Side-chain swaps in a minibinder against a Steinernema SCP domain-containing protein

The binder covered a mixed surface on the target, an SCP domain-containing protein from Steinernema: a strand bearing aromatic side chains, a helix rich in charged residues, and the segments around them. All structures and binding outcomes described here were computed, not measured.

Target sequence: MHSLVLFAGLFVVVSSQGTQCPTTGGLTPADRDALVDAHNKLRSSNARGLEQDGPDGGNAPTASNMYQLSYSCDLEAIAQSWAENCQFEHSPQESRNAGENIYATFPVQNSNSPALDAPTSWWSELAEKGVGQYSSDYTMTPDVFNAGTGHYTQMAWGATTEFGCGIAQCTEPDSMTFVVCNYRIQGNMMGDPIYQIGDPCSQDSDCTTYAGSTCNTTSSLCIQH

Starting binder sequence: MEILVKKIDLEKLGLKVNNSQAREMMKELLEIYKDILGAKSIDDVRVLFNEYKQTFYIYRILK

Predicted starting complex, target first:
């Protein structure tokens, strides 16, 4: 989105696009693009019924109203600030007001590759532990969470539309690389659907969670504008 | 390149740990597997913990 701001006869063009963020010392524009691509590839595959649900079962149900994620520099700033504290814990809920996935690997690495490994690790919970056997209608419940799929369910949360991540190469208190991703709308809300079971979108009118949504018919993801 | 050399599922052992406990265990596992694998540097081994699966993953880094 480009905005024109006029000040005393001076024209200023302000652009806020997905991969460019003011946060320093963390992720690069290429890292952000890769994170967006990783999330949306997985959400699309899930919506189209291509992801294995548990070690012994069939695939997770298809999704209606699975939204494409956009990158948020505001969420990145929150995640980066927490990552820089170098504590392998979730941030306080009040400070982030968002969903959160964390990932730490020991020892610290001299690269951002752990940020790109994290989505694969989080999503692997679906195939390894399963969701449907604990909640056949894909409602988020304590049984689903306690089965060990909470990173997956946040990544697959149908109504989530944006996320941002931070990364810290920590030397104190421990030598680790720490990755934090924050998600809006926050997922893993007990009693709410992880995603709506239904046919993947094939036209804009199939996208009903947010007004004015369109359907990317190639990915079967809904897009909020 | 990395190779998974060990997966330790705490739930199968009847155990559950919080992230503080897991952090201390990851440091120990890193040193133990550096020695077991004959690695020359701690940077040749990597340990990951998934707190929801309650599982440690130990990797050997090659190169």
């Amino acid at each position: 989105m480009h905005s024109l701001v006029l000040f005393a006869g001076l024209f200023v063009v302000v652009s806020s696009q997905g991969t460019q963020c003011p946060t320093t010392g963390g992720l690069t524009p290429a890292d952000r693009d890769a994170l967006v691509d990783a999330h949306n590839k997985l959400r699309s595959s899930n919506a189209r019924g291509l992801e294995q649900d548990g070690p012994d079962g069939g695939n997770a149900p298809t999704a209606s109203n699975m939204y494409q994620l956009s990158y948020s520099c505001d969420l990145e700033a929150i995640a980066q600030s927490w990552a820089e504290n170098c504590q392998f814990e979730h941030s306080p809920q009040e400070s982030r007001n968002a969903g959160e996935n964390i990932y730490a690997t020991f020892p610290v690495q001299n690269s951002n590759s752990p940020a790109l490994d994290a989505p694969t690790s989080w999503w692997s919970e679906l195939a390894e532990k399963g969701v449907g056997q604990y909640s056949s209608d894909y409602t988020m419940t304590p049984d689903v969470f306690n089965a060990g799929t909470g990173h997956y369910t946040q990544m697959a949360w149908g109504a989530t539309t944006e996320f941002g991540c931070g990364i810290a190469q920590c030397t104190e208190p421990d030598s680790m690389t720490f990755v934090v991703c924050n998600y809006r709308i926050q997922g893993n809300m007990m009693g709410d659907p992880i995603y709506q079971i239904g046919d993947p979108c094939s036209q804009d009118s199939d996208c009903t969670t947010y007004a004015g949504s369109t359907c990317n018919t190639t990915s079967s993801l809904c897009i909020q504008h | 390149m990395e190779i998974l050399v060990k997966k330790i599922d705490l739930e199968k052992l009847g155990l559950k740990v919080n992230n503080s406990q897991a952090r201390e265990m990851m440091k120990e596992l890193l040193e133990i597997y550096k020695d077991i694998l004959g690695a020359k540097s701690i940077d040749d081994v990597r340990v990951l913990f998934n707190e929801y699966k309650q599982t440690f993953y130990i990797y050997r880094i090659l190169k």

In the starting model, the second strand of the 63-residue binder formed backbone hydrogen bonds with target Thr105 and Phe106. Its helix lay across target Phe88, Phe106 and Asp174, while its first strand and the loop after its second strand reached target Glu128 and Lys129. Each trial altered the best binder so far, called the reference, and was compared with it.

Trial 1 considered Tyr57 to Lys, in the third strand, which was predicted to worsen binding greatly. The tyrosine's hydrogen bond to target Glu128 became a salt bridge, but binder Arg46 lost its hydrogen bonds to target Tyr103 and Thr105, and binder Lys27 left target Phe106. These losses elsewhere may have outweighed the new charge pair.

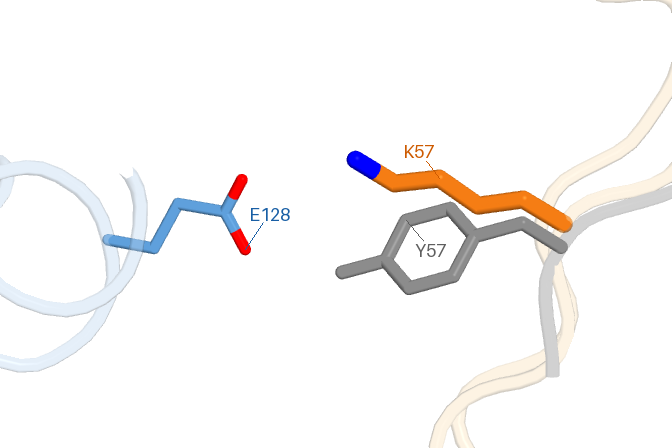
Binder Tyr57 to Lys beside target Glu128, with the old side chain in gray, the new one in orange and the target residue in blue. Throughout, dashed lines are the polar contacts of just the one model drawn; the text goes by what most predictions agree on, which may be fewer bonds.

In trial 2, the binder bearing Lys53 to Met, in the loop after the second strand, outperformed the reference in the predictions. Lysine had formed a hydrogen bond to target Ser124 and a salt bridge to Glu128. Methionine gave up both and lay against target Glu125, Glu128 and Lys129, whose carbon stems can accommodate a flexible nonpolar neighbor. Binder Glu51 also gained packing against target His151. The swap was carried forward.

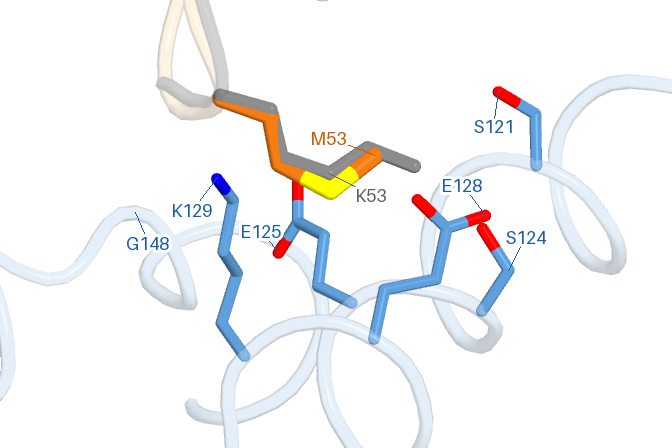
Binder Lys53 to Met among target Ser124, Glu125, Glu128 and Lys129.

Trial 3 assessed Asn19 to Asp in the helix with Asn50 to Tyr in the second strand, and the computed verdict was a large loss. The asparagines had hydrogen-bonded to the target's Phe88 backbone and Glu125, respectively. The variant could not be placed reliably. Aspartate's lack of a side-chain donor or tyrosine's bulk could have been responsible.

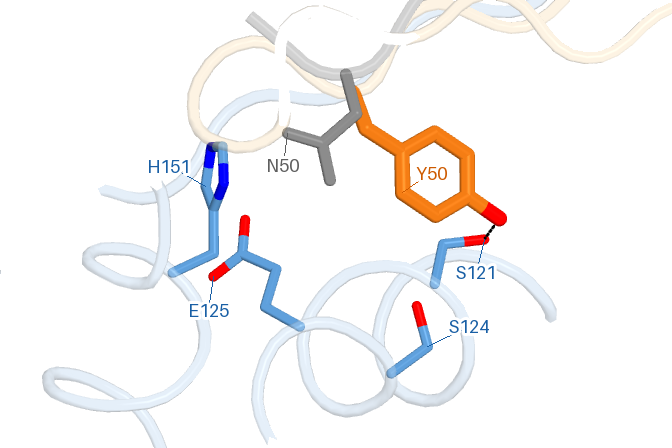
Binder Asn50 to Tyr near target Ser121, Ser124, Glu125 and His151.

In trial 4, the binder with Lys7 to Arg, in the first strand, was predicted to match the reference. Arginine preserved the salt bridge to target Glu128 but also came near the like charge of target Lys129. Either basic residue appeared to serve, and lysine stayed.

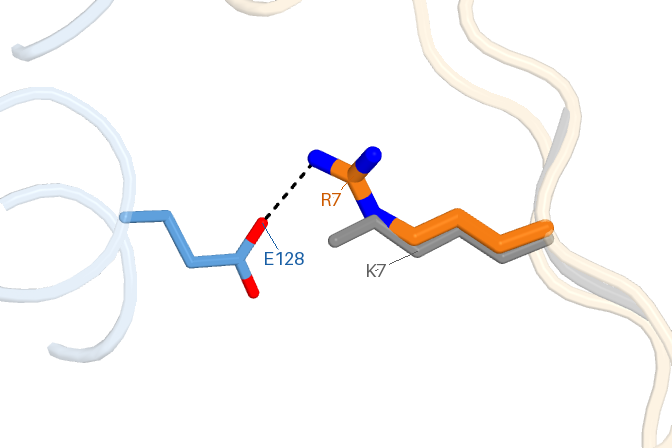
Binder Lys7 to Arg beside target Glu128.

Trial 5 considered the loop swap Asp43 to Glu, which left predicted binding about the same. Both side chains only grazed target Pro107, so the extra length apparently found nothing useful to reach. The reference was unchanged.

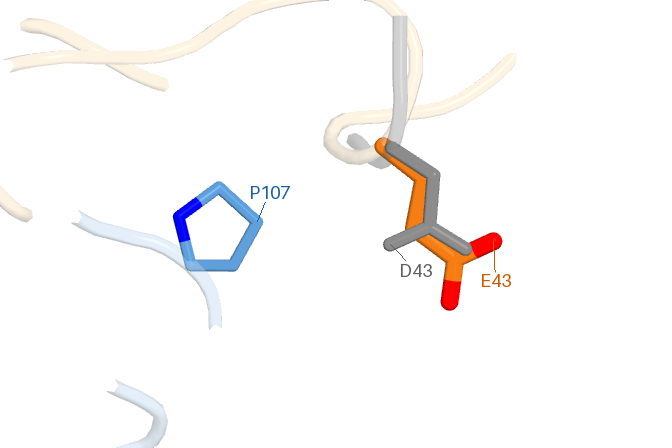
Binder Asp43 to Glu near target Pro107.

In trial 6, the binder bearing Arg46 to Tyr and Tyr52 to Leu fell far below the reference in predicted binding. Arg46, in the second strand, had hydrogen-bonded to target Tyr103 and Thr105. Tyr52, in the following loop, had hydrogen-bonded to target His90 and nestled against Phe145, Gly148, Gly150 and His151. No dependable arrangement emerged for the variant, and with two well-connected residues replaced together, neither could be blamed alone.

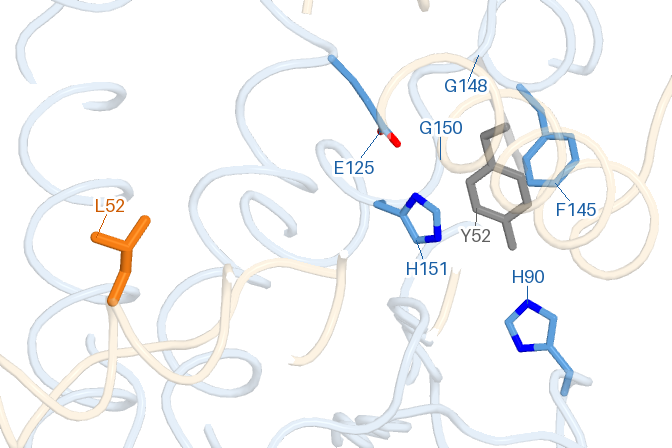
Binder Tyr52 to Leu, overlaid on the earlier design's pose, with target His90, Phe145, Gly148, Gly150 and His151.

Trial 7 assessed Ala39 to Val, and the computed verdict was neutral. Neither residue at this loop position made a lasting contact with the target, which probably explains the indifference. Alanine was retained.

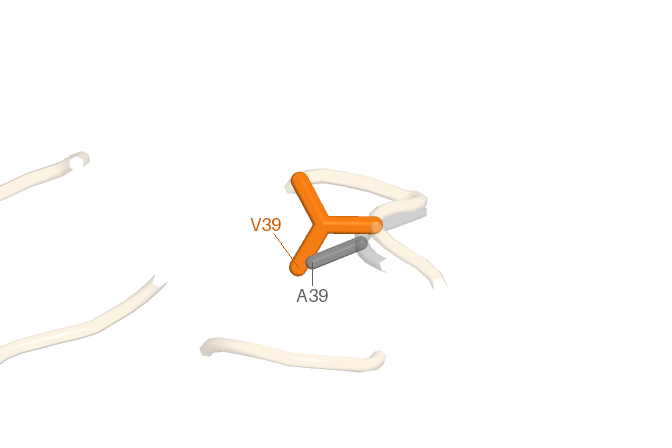
Binder Ala39 to Val, with no target residue near enough to be drawn.

In trial 8, the binder with the loop swaps Glu11 to Ile and Lys16 to Arg was predicted to outbind the reference. Glu11 had formed a salt bridge with target Lys129, whereas isoleucine had no consistent partner. Lys16 had also lacked one, and arginine merely brushed target Asn146. These contacts did not explain the gain. Both swaps were carried forward alongside Met53.

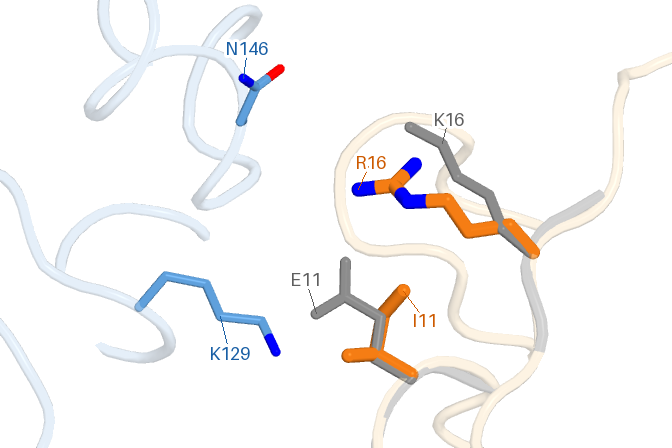
Binder Glu11 to Ile and Lys16 to Arg, with target Lys129 and Asn146.

Trial 9 considered the reversal Met53 to Lys, which made little difference to predicted binding. Lysine recovered its hydrogen bond to target Ser124 and its salt bridge to Glu128, while packing against the same three target residues as methionine. The earlier advantage of methionine may therefore have depended on the rest of the binder. Met53 remained in the reference.

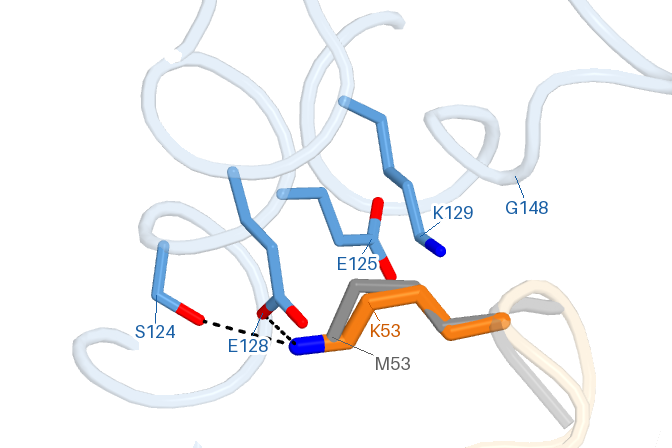
Binder Met53 to Lys among target Ser124, Glu125, Glu128 and Lys129.

In trial 10, the binder bearing Asp9 to Glu, in the first strand, was predicted to underperform the reference by a wide margin. The salt bridge to target Lys129 disappeared and the binder shifted. Binder Lys27 lost contact with target Phe106, and binder Val47 lost its backbone hydrogen bond to target Thr105. Since the charge was conserved, side-chain length seemed to matter here.

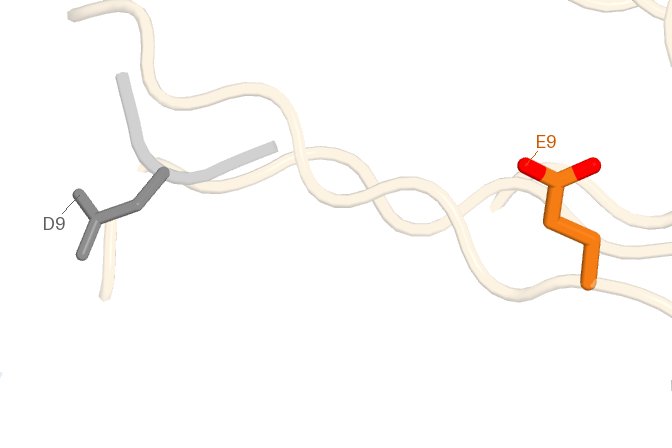
Binder Asp9 to Glu, with the old binder overlaid on the new pose and no target residue near enough to be drawn.

Trial 11 assessed the helix swaps Asn19 to Phe and Arg23 to His, and the computed verdict was a loss. Phenylalanine spread over target Phe88, Glu89, His90 and Ile102 but gave up the hydrogen bond to the Phe88 backbone. Histidine replaced arginine's salt bridge to target Asp174 with a hydrogen bond and no longer reached Phe88. The lost charge pair may have cost more than the broader packing returned, although the swaps were not separated.

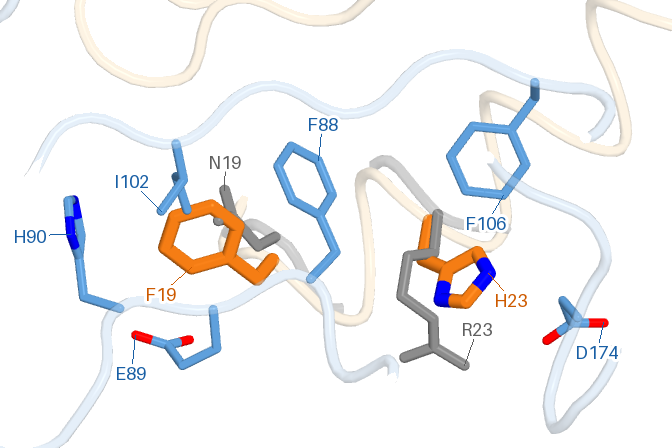
Binder Asn19 to Phe and Arg23 to His, with target Phe88, Glu89, His90, Ile102, Phe106 and Asp174.

In trial 12, the binder with Ser20 to His and Val47 to Tyr was expected to bind far less well than the reference. Ser20, in the helix, had scarcely met target Glu89, whereas the Val47 backbone had bonded to target Thr105 and Phe106. The variant's placement was uncertain. A bulky ring might have disturbed the strand pairing, but an effect of the histidine could not be excluded.

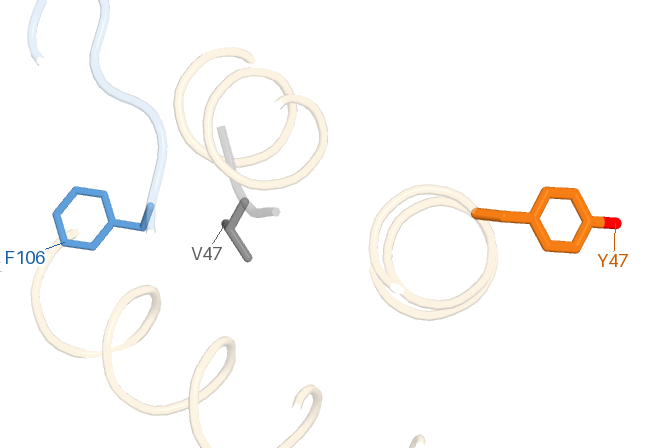
Binder Val47 to Tyr, overlaid on the earlier design's pose, beside target Phe106.

Trial 13 considered Leu48 to Trp with Phe49 to Ser, both in the second strand, which sharply worsened predicted binding. Leucine had rested on target Tyr103 and phenylalanine on target Phe88. The variant yielded no trustworthy model of the complex. Crowding by tryptophan and the removal of an aromatic contact were both plausible causes.

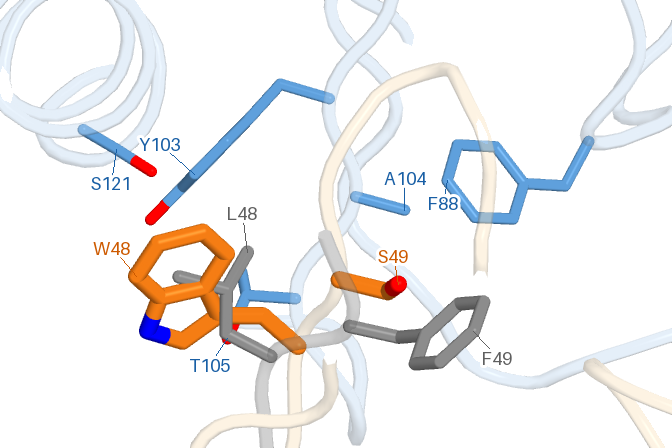
Binder Leu48 to Trp and Phe49 to Ser, with target Phe88, Tyr103, Ala104 and Thr105.

In trial 14, the binder bearing Leu30 to Trp and Tyr57 to Lys performed far worse than the reference in the predictions. Leu30, in the helix, had fitted against target Phe106 and Pro107, while Tyr57 by now only skimmed target Glu128. The new contacts could not be established. Lys57 had already fared poorly alone, so this result said little about tryptophan.

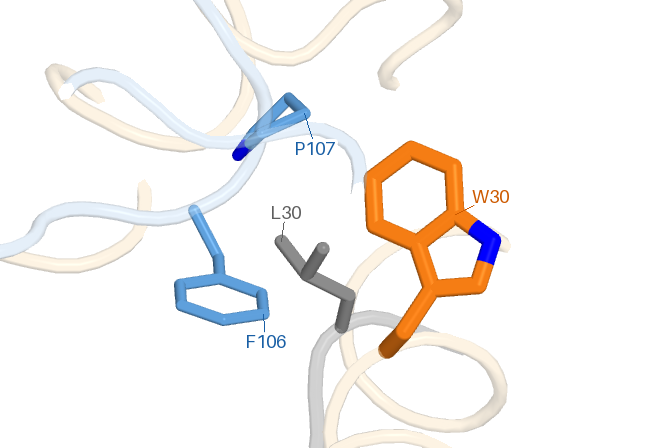
Binder Leu30 to Trp, overlaid on the earlier design's pose, with target Phe106 and Pro107.

Trial 15 assessed Ser20 to Asn with Met53 to Tyr, and the computed verdict was a large loss. Serine had been marginal to the interface, whereas methionine had lain along target Glu125, Glu128 and Lys129. No reliable binding mode was found. A rigid ring may fit poorly where flexible methionine and lysine both served, though the swap at position 20 could also have contributed.

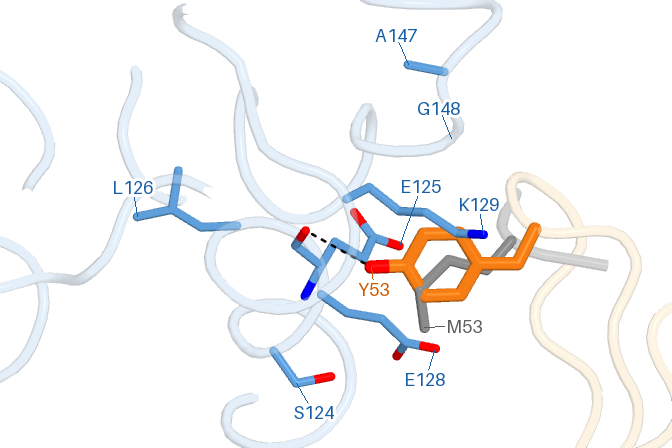
Binder Met53 to Tyr among target Ser124, Glu125, Glu128, Lys129 and Gly148.

In trial 16, the binder with Asn19 to Leu and Leu48 to Thr was predicted to outbind the reference. Leu19 gave up the hydrogen bond to the target backbone but covered both Phe88 and Glu89. Thr48, a residue type well suited to strands, kept the contact with target Tyr103 and added Thr105. Elsewhere, binder Met26 reached target Phe88, binder Arg46 formed a salt bridge with target Asp117, and binder Glu51 hydrogen-bonded to target His90. Binder Glu2 no longer sat near the like charge of target Asp117, although binder Val47 lost its bond to target Thr105. The gain may have reflected this wider adjustment, and both swaps were carried forward without either being isolated.

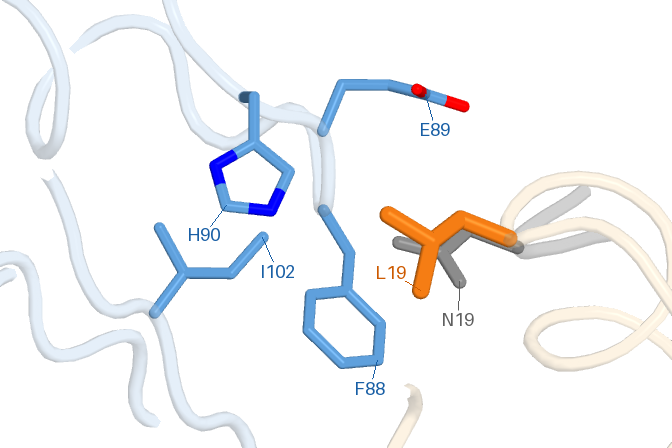
Binder Asn19 to Leu near target Phe88, Glu89, His90 and Ile102.

Trial 17 considered Lys27 to Asn in the helix with the loop swap Tyr52 to His, which left predicted binding about level. Asparagine stayed against target Phe106 and turned the salt bridge with Asp174 into a hydrogen bond. Histidine lost the bond to target His90 but kept the packing against Phe145, Gly148, Gly150 and His151. New hydrogen bonds from binder Arg16 and Asn50 to target Asn146 and Ser121, respectively, may have compensated. Neither swap was adopted.

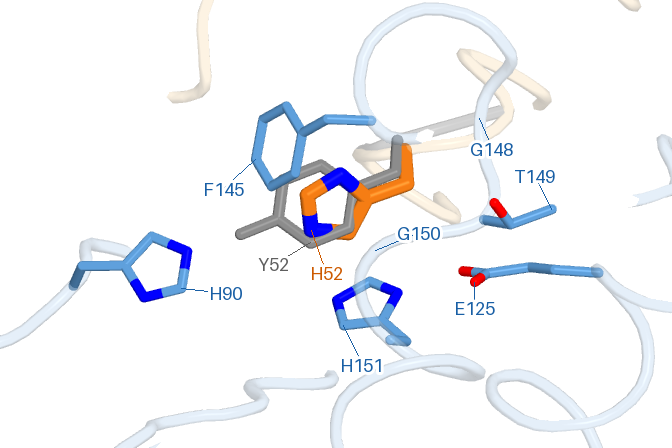
Binder Tyr52 to His among target His90, Phe145, Gly148, Gly150 and His151.

In trial 18, the binder bearing the reversal Arg16 to Lys was predicted to perform like the reference. Only a glancing contact with target Asn146 was lost. This suggested that Ile11 had mattered more in trial 8, although the binder had since changed elsewhere. Arg16 was retained.

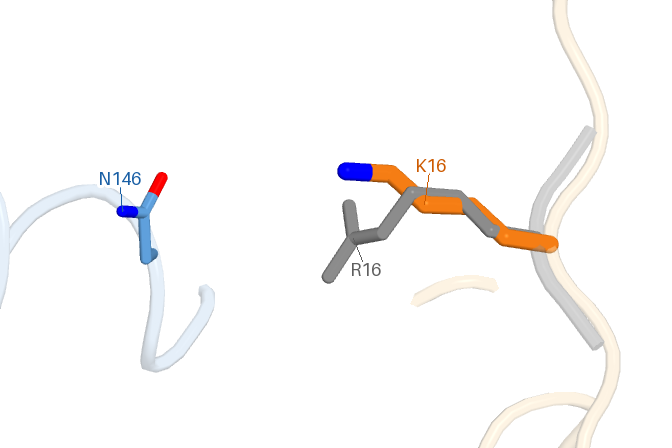
Binder Arg16 to Lys near target Asn146.

The best design was that of trial 16, which combined Glu11 to Ile, Lys16 to Arg, Asn19 to Leu, Leu48 to Thr and Lys53 to Met. It was predicted to bind far better than the starting binder, and its interface was modelled with confidence.

Final binder sequence: MEILVKKIDLIKLGLRVNLSQAREMMKELLEIYKDILGAKSIDDVRVTFNEYMQTFYIYRILK

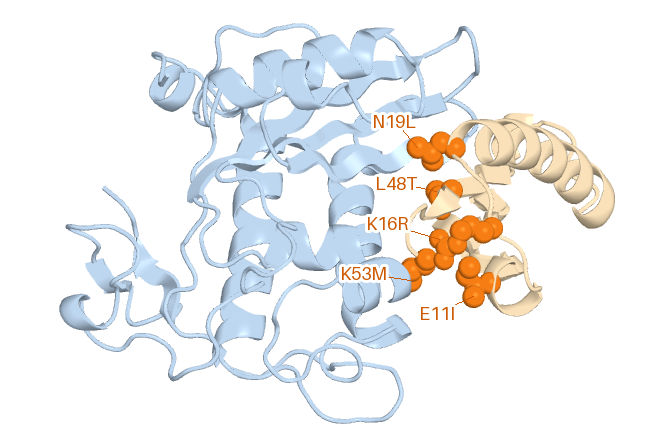
The whole final complex, with the target in pale blue, the binder in pale orange and side chains that differ from the start as orange spheres.

Overall, the predictions favored a binder that paired its Val47 backbone with target Phe106 and covered the target's aromatic rings. Binder Leu19, Met26 and Phe49 supplied nonpolar surface for target Phe88, binder Met26 and Leu30 did so for target Phe106, and the compact binder Thr48 met target Tyr103 and Thr105. Complementary charges surrounded this patch: binder Arg23 and Lys27 for target Asp174, binder Arg46 for target Asp117, a basic residue at binder position 7 for target Glu128, and the short binder Asp9 for target Lys129. In the binder loop, the models accepted a flat ring, tyrosine or histidine, at position 52 and a long flexible chain, methionine or lysine, at position 53.

The predictions argued most directly against lengthening binder Asp9 or replacing Tyr57 with lysine. Every variant that introduced phenylalanine, tyrosine or tryptophan at binder position 19, 30, 46, 47, 48, 50 or 53 also did worse, though always with a second swap present. The computed preference was thus for moderately sized side chains that preserved the existing fit, and an added salt bridge was no assurance of a gain.